# Side-chain substitutions in a nanobody against a PadR family regulator

The surface this nanobody covers is mostly helical, with a little loop at its edge, and it mixes charged side chains with small residues and exposed aromatic rings. It belongs to a PadR family transcriptional regulator from Frondihabitans sp. PhB188. Every structure and outcome here is a computed prediction, and none comes from a binding measurement.

The target sequence, which may be one domain of the protein, is: MGGFGRGGDRSRRSRARPGNIRLVILALLGEAPSNGYALMKSIAERTDNAWQPSPGSMYPTLSQLVDNDLIHDTKSGGQQTFALTTEGATFEAAHTAEIDDAWNEARANTNPDGDEFLASALKLAGATKQFSFSATPEQRKAGRNKMDEARRALYSILAE

The starting nanobody is: QVQLVESGGGLVQAGGSLRLSCAASGYTGSIVRIGWFRQAPGKEREGVAAMFTGDGSTLYADSVKGRFTISRDKGKNTVYLQMDSLKPEDTATYYCAALTKLSSTTYYHQWGQGTQVTVSS

Predicted complex (target, then binder):
Amino acid sequence: MGGFGRGGDRSRRSRARPGNIRLVILALLGEAPSNGYALMKSIAERTDNAWQPSPGSMYPTLSQLVDNDLIHDTKSGGQQTFALTTEGATFEAAHTAEIDDAWNEARANTNPDGDEFLASALKLAGATKQFSFSATPEQRKAGRNKMDEARRALYSILAE
Amino acid sequence: QVQLVESGGGLVQAGGSLRLSCAASGYTGSIVRIGWFRQAPGKEREGVAAMFTGDGSTLYADSVKGRFTISRDKGKNTVYLQMDSLKPEDTATYYCAALTKLSSTTYYHQWGQGTQVTVSS
């Protein structure tokens, strides 16, 4: 499906799935309470500036998360701080893969013409880290075999 | 690589108390939040209480605020859930859960095997 070069606005937007900012906000608040400014800076830092959300996207999303009871405004000492609720923690636990995918899609956009291959590679790397952390010896052997198969396949494709 | 072992569950009369503990072992330095979920028969698993390892801040489900207290033994990797004024509605399997940060953008939720809490009326 080539051919929509500059004409298809979905080429750039299709790499930033709807709701990705909401997912990464939940992930960051899952580590510690924070504020909107710090959240924007954290997203930029963790994606090597590939994704620099604006206040115009950040604060409406925070408001929606508060309205949905996934976070709450702790409003302490005159500074607006947000914290995860247990409903937010429940959501986060049920959506770990989606959260990791949101991060890796954003990291794959290191330039405006981000590569879908790179996004797939980063998602695989994330899955491999989770797998390696929790897998049994038998699972590790099976996983290694699958990774070796994929590696050989990439070399075969390049040899064509 | 993190092991979570729960203990302290049991049968208790309404109005009574129990103290759950969760011992975390293995590579625990990457845990950013640890706490408790519960699941009653026929219901979805839900968060109960948690503690952030960085600043020690806590969160509680509205249904347990004022009755449950999460605490941590900093010298040991053990988290406690003190459950007071127990109600039959608190009957569930309680799971220790840890959120481990494997990288700046990769996370893993680790679960214990669960401990049964039964509150009789």

Numbering runs sequentially along each chain and follows no antibody scheme. In the starting model, the binder's CDR3 reaches the target's Glu31, Arg46 and Phe133, CDR1 and CDR2 meet the stretch from Gly30 to Pro33, and the framework rests against the helix carrying Thr86 to Ala93. Each trial modifies the parent sequence, meaning the best design up to that point, and is compared with it.

## Trial 1: threonine 105 to arginine and tyrosine 107 to phenylalanine

Together, these CDR3 substitutions are predicted to be harmless. The binder's Thr105 touches the target's Trp103 and hydrogen bonds to its Arg107. Arginine instead forms a salt bridge with the target's Asp48, while bringing its positive charge close to that same Arg107. At binder position 107, removing the hydroxyl ends the hydrogen bonds to the target's Glu31 and Arg46, though the ring lies against both. Gains and losses may cancel, or neither may matter much. The parent sequence stays.

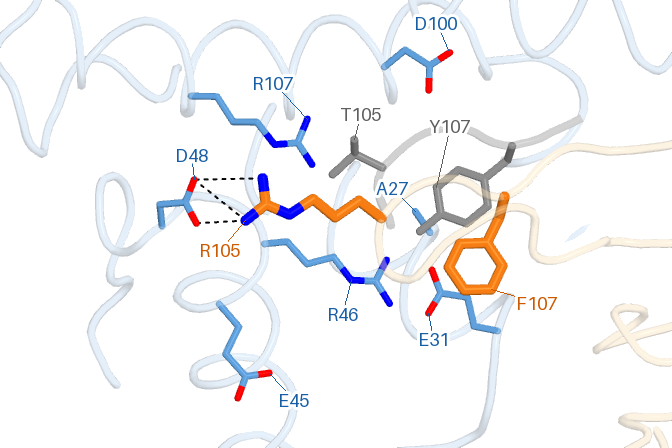
Threonine 105 to arginine and tyrosine 107 to phenylalanine, with old side chains in gray, new ones in orange and target residues, including Glu31, Arg46, Asp48 and Arg107, in blue. Dashes in these pictures mark polar contacts in a single prediction; only those that persist from model to model count as bonds in the text.

## Trial 2: tyrosine 107 to alanine

Cutting this CDR3 side chain back to a methyl group is predicted to be harmless. The tyrosine's contacts with the target's Ala27, Glu31, Arg46 and Asp100 disappear, leaving a backbone hydrogen bond to Gln130. Well connected as it looks, the ring apparently contributes little overall. With nothing gained, alanine is not adopted.

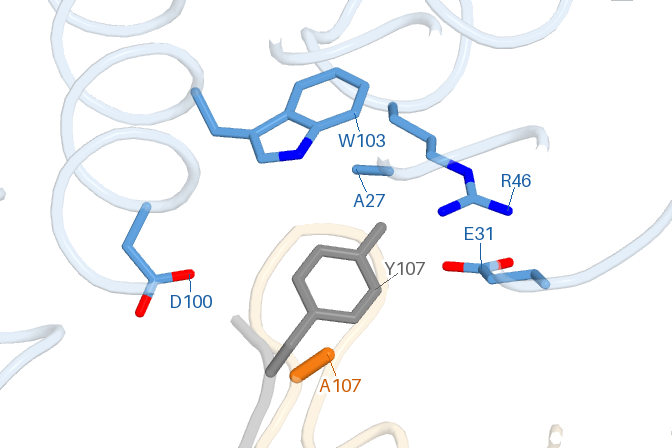
Tyrosine 107 to alanine, shown with the target's Ala27, Glu31, Arg46, Asp100 and Trp103.

## Trial 3: aspartate 55 to glutamate

The prediction for this CDR2 substitution is that it is harmless. Aspartate only grazes the target's Pro33, and the longer glutamate just brushes Ala32 as well. Neither loop residue offers a charged partner, which may be why extra reach achieves nothing. Aspartate remains.

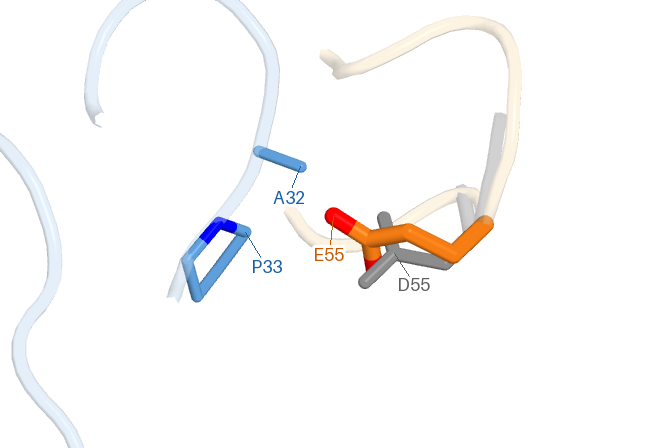
Aspartate 55 to glutamate beside the target's Ala32 and Pro33.

## Trial 4: arginine 33 to lysine and tyrosine 107 to tryptophan

This pair is predicted to be very harmful. In the parent sequence, Arg33 of CDR1 hydrogen bonds to the backbone of the target's Gly30 and forms a salt bridge with Glu92, while the binder's Tyr107 sits against the target's Glu31. The variant cannot be placed reliably on the target, so its contacts are unknown.

Lysine keeps the charge but lacks the broad guanidinium group that lets arginine engage separate partners, and tryptophan may be too bulky for its site. Either could be responsible, and both are discarded.

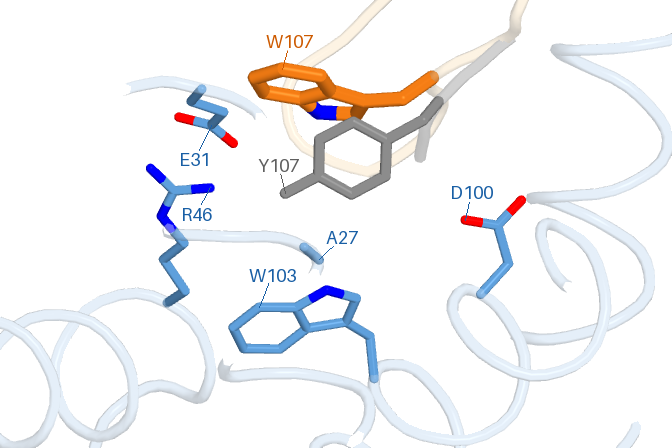
Tyrosine 107 to tryptophan, with the variant laid onto the parent's pose near the target's Glu31, Arg46, Asp100 and Trp103.

## Trial 5: tyrosine 27 to phenylalanine

Removing this CDR1 hydroxyl is predicted to be harmless. Tyrosine leans on the target's Phe133, whereas phenylalanine holds no consistent contact. Several CDR3 residues also cover Phe133 in the parent sequence, so this contact may be redundant. The substitution is not carried forward.

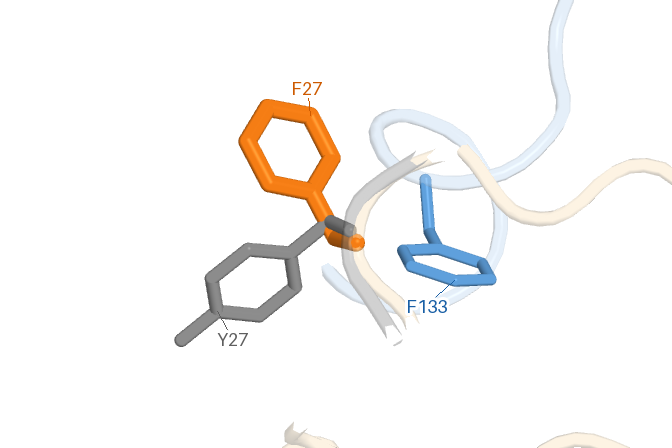
Tyrosine 27 to phenylalanine next to the target's Phe133.

## Trial 6: leucine 59 to lysine

A lysine at this CDR2 position is predicted to be severely harmful. Leucine rests against the target's Thr86, beside the area the framework covers, and with lysine the model finds no convincing binding arrangement. One plausible reason is that a compact nonpolar contact gives way to a charge that is costly to shield from water. The parent sequence keeps its leucine.

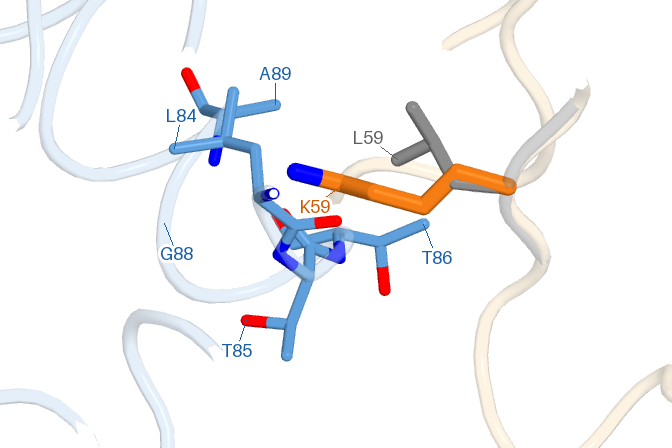
Leucine 59 to lysine, with the variant superimposed on the parent's pose by the target's Leu84, Thr85, Thr86 and Ala89.

## Trial 7: threonine 100 to valine and histidine 109 to phenylalanine

These CDR3 substitutions are predicted to be helpful in combination. The binder's Thr100 touches the target's Phe133, but valine has no steady partner. The binder's His109 lies along the target's Glu92, Ala93 and Thr96 and hydrogen bonds to Thr96. Phenylalanine covers the same residues without that bond. Elsewhere, the binder's Arg33 settles against the target's Gly30, and a few other packing contacts drop out.

A nonpolar ring may suit the methyl and methylene groups on this helix face, and valine might influence the loop's shape. Since neither is tested alone, the credit belongs to the pair. Both enter the parent sequence.

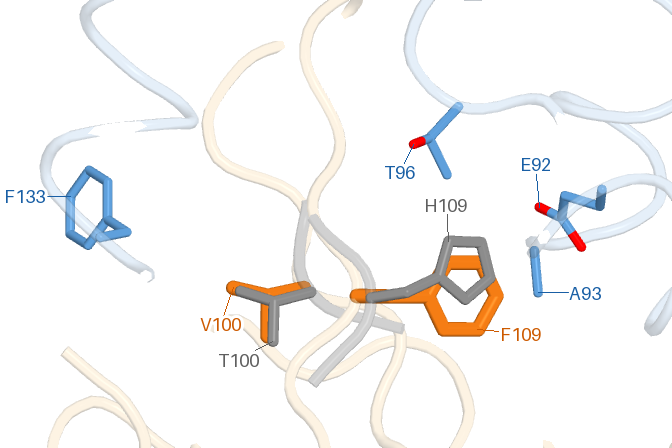
Threonine 100 to valine and histidine 109 to phenylalanine, with the target's Glu92, Ala93, Thr96 and Phe133.

## Trial 8: serine 104 to arginine

This CDR3 substitution is predicted to be harmless. Like serine, arginine contacts the target's Arg46 and hydrogen bonds to it through the binder's backbone. It adds a salt bridge with the target's Asp48 and a hydrogen bond to the backbone of Glu45. The cost of drawing a flexible, charged side chain out of water may offset these additions. Serine stays.

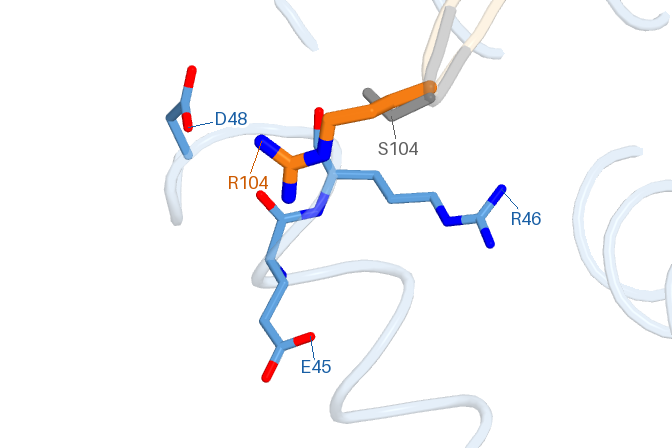
Serine 104 to arginine alongside the target's Glu45, Arg46 and Asp48.

## Trial 9: phenylalanine 52 to tyrosine

Adding a hydroxyl to this CDR2 ring is predicted to be helpful. Phenylalanine lies across the target's Gly30, Glu31 and Ala32, where a helix runs into a loop. Tyrosine keeps those contacts, extends them to Pro33 and Ala83, and hydrogen bonds to the target's backbone at Leu29 and Leu84.

The likely advantage is that an already seated ring presents its hydroxyl to relatively fixed backbone groups, linking the helix end and a neighboring strand with little loss of flexibility. Tyr52 joins the parent sequence.

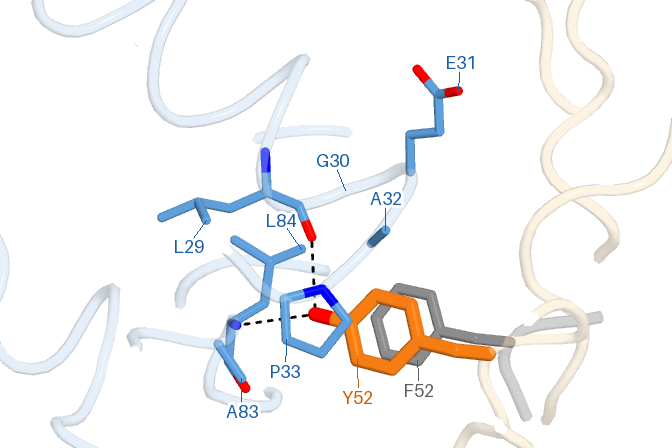
Phenylalanine 52 to tyrosine among the target's Leu29 to Pro33, Ala83 and Leu84.

## Trial 10: valine 32 to alanine

Shrinking this CDR1 residue is predicted to be harmless. Both side chains touch the target's Glu31, so valine's extra methyl groups seem unnecessary for that contact. The parent sequence is unchanged.

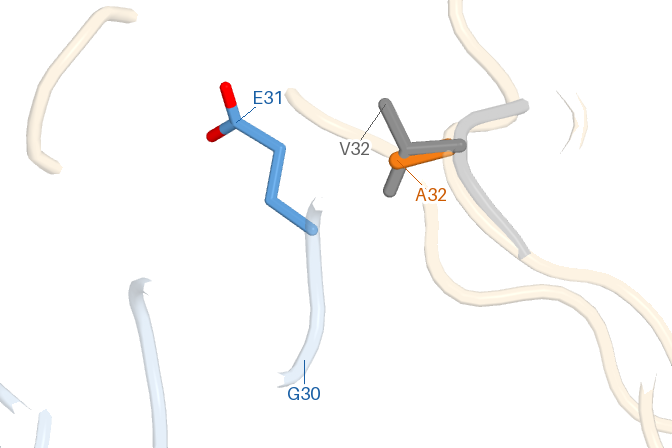
Valine 32 to alanine near the target's Gly30 and Glu31.

## Trial 11: arginine 33 to leucine

On its own, this CDR1 substitution is predicted to be very harmful. Leucine can supply neither the hydrogen bond to the target's Gly30 backbone nor the salt bridge with Glu92, and no dependable complex emerges. Arginine appears to act as an anchor between these parts of the target, and it is retained. This makes lysine a reasonable suspect in trial 4, without clearing tryptophan.

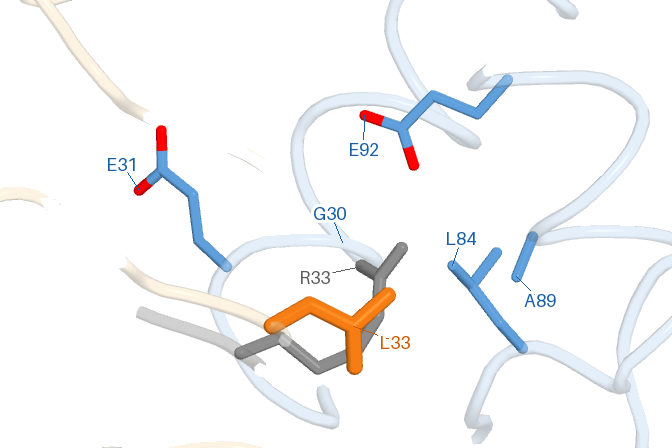
Arginine 33 to leucine, shown with the target's Gly30, Glu31, Leu84, Ala89 and Glu92.

## Trial 12: threonine 105 to aspartate and tyrosine 107 to histidine

The combined CDR3 change is predicted to be harmless. At binder position 105, aspartate trades contacts with the target's Arg46, Trp103 and Arg107 for a salt bridge with Lys129. Histidine loses the tyrosine's hydrogen bonds and only skims the target's Glu31. Position 105 has now accepted either charge, each time in a paired substitution, which suggests that it can adapt to whichever partner is nearby. Neither substitution is kept.

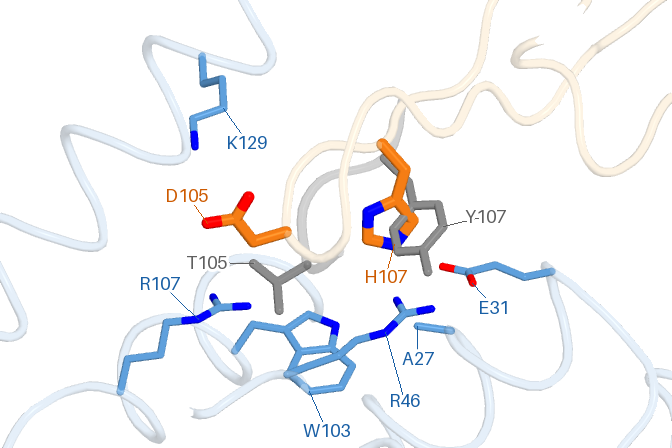
Threonine 105 to aspartate and tyrosine 107 to histidine, with the target's Glu31, Arg46, Trp103, Arg107 and Lys129.

## Trial 13: serine 103 to threonine

An extra methyl group here in CDR3 is predicted to be harmless. Either residue makes only glancing contact with the target's Lys129, so there is probably little for the methyl to fill. The parent sequence keeps serine.

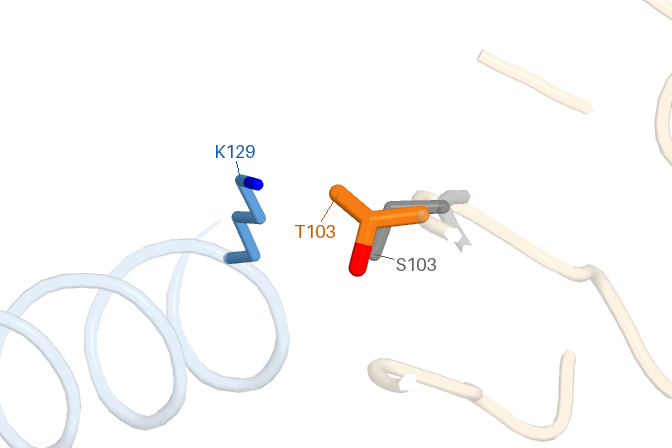
Serine 103 to threonine beside the target's Lys129.

## Trial 14: tyrosine 52 to phenylalanine and serine 104 to lysine

Made together, these substitutions are predicted to be harmful. In CDR2, phenylalanine gives up the hydrogen bonds to the target's Leu29 and Leu84 backbone, along with contact with Pro33 and Ala83. In CDR3, lysine preserves serine's interactions with the target's Arg46 and adds a salt bridge with Asp48.

Lysine is not tested alone, but trial 9 isolates the value of the hydroxyl, so its loss is the likelier cause. The variant is set aside.

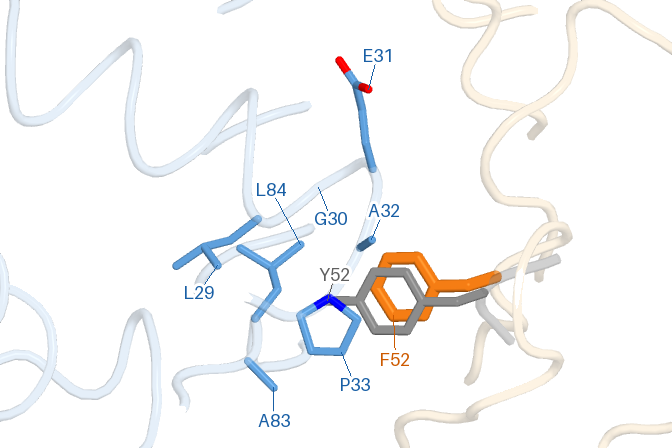
Tyrosine 52 to phenylalanine, with the target's Leu29 to Pro33, Ala83 and Leu84.

## Trial 15: tyrosine 107 to phenylalanine

Tested singly, this CDR3 substitution is predicted to be harmless. The ring stays against the target's Glu31 and the backbone bond to Gln130 survives, but the hydrogen bonds to Glu31 and Arg46 go. Those charged side chains may be equally well satisfied by water, which would explain why this hydroxyl matters less than the one on the binder's Tyr52. Tyrosine remains in the parent sequence.

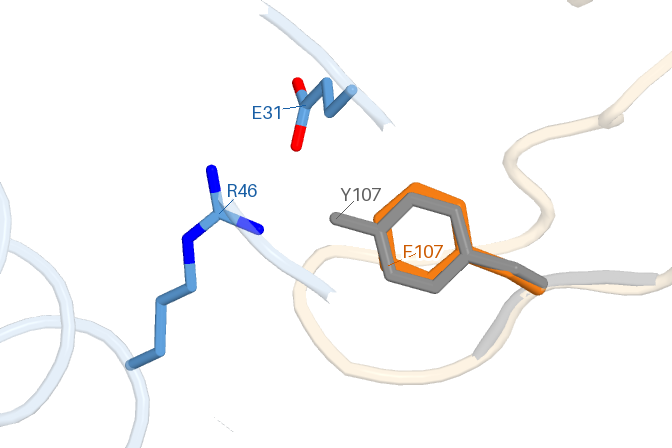
Tyrosine 107 to phenylalanine near the target's Glu31 and Arg46.

## Trial 16: tyrosine 108 to glutamine

Exchanging this CDR3 ring for an amide is predicted to be harmless. Glutamine still lies against the target's Phe133 and adds a hydrogen bond to Ser134, while neighboring binder residues shift their contacts. Covering Phe133 from this position apparently does not require an aromatic partner. The substitution is not adopted.

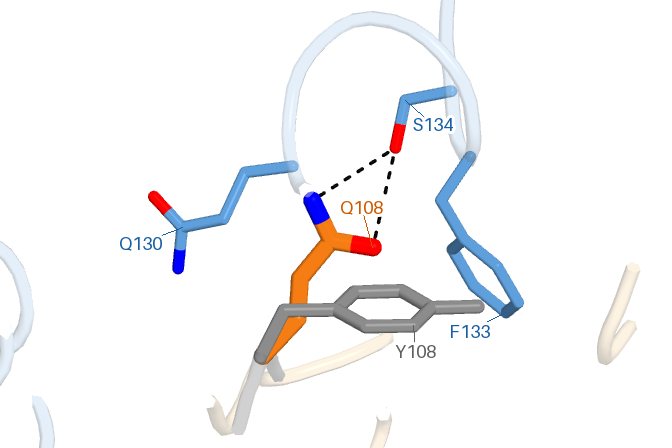
Tyrosine 108 to glutamine, shown with the target's Gln130, Phe133 and Ser134.

## Trial 17: threonine 106 to glycine

Removing this CDR3 side chain is predicted to be harmless. Threonine touches the target's Lys129, while glycine has no lasting contact. The threonine's partners vary from model to model, consistent with a loose and dispensable interaction. The parent sequence stands.

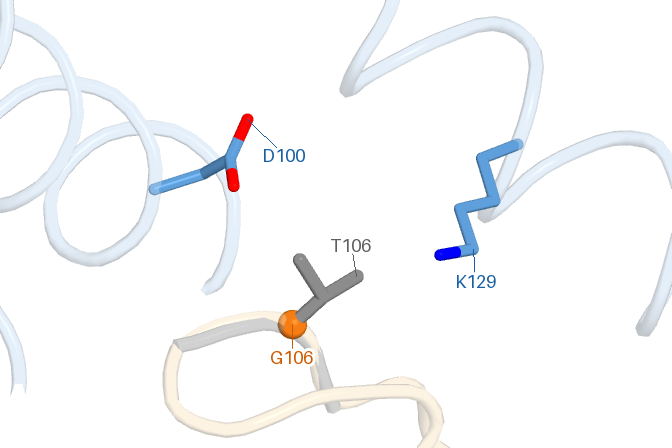
Threonine 106 to glycine near the target's Asp100 and Lys129.

## What this target wants from a binder

The best design comes from trial 9 and carries threonine 100 to valine, histidine 109 to phenylalanine and phenylalanine 52 to tyrosine. It is predicted to be far better than the starting nanobody, and its interface is modelled with confidence.

Its sequence is: QVQLVESGGGLVQAGGSLRLSCAASGYTGSIVRIGWFRQAPGKEREGVAAMYTGDGSTLYADSVKGRFTISRDKGKNTVYLQMDSLKPEDTATYYCAALVKLSSTTYYFQWGQGTQVTVSS

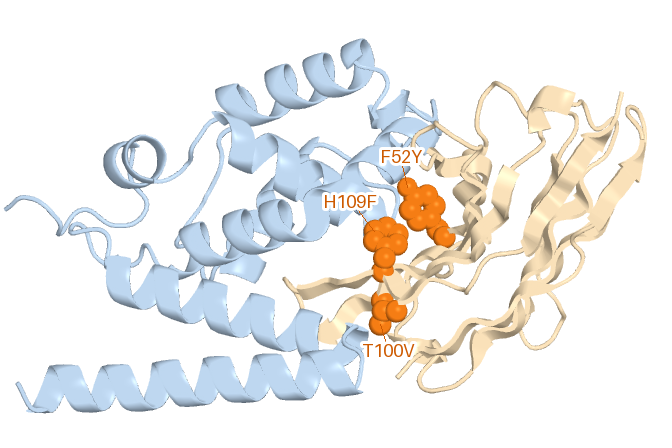
The whole final complex, with the target in pale blue, the binder in pale orange and the side chains that differ from the start as orange spheres.

The predictions favor a binder anchored around the target's Leu29 to Pro33 and Ala83 to Thr96. They favor arginine at binder position 33, joining the target's Gly30 backbone to Glu92, and tyrosine at 52, with its hydroxyl reaching the backbone of Leu29 and Leu84. Nonpolar leucine is preferred to lysine at 59, against the target's Thr85 and Thr86. The binder's Val100 and Phe109 are favored as a pair, with the ring lying along the target's Glu92, Ala93 and Thr96. The framework contacts, and the salt bridge from the binder's Lys101 to the target's Glu31, persist in the final model, but no substitution tests them.

Binder positions 103 to 108 look permissive, as do 27, 32 and 55 for the modest changes tried. No variant that adds a salt bridge to the target's Asp48 or Lys129 brings a predicted gain. The predictions argue against replacing the binder's Arg33 with leucine, putting lysine at 59, removing the Tyr52 hydroxyl, or combining lysine at 33 with tryptophan at 107.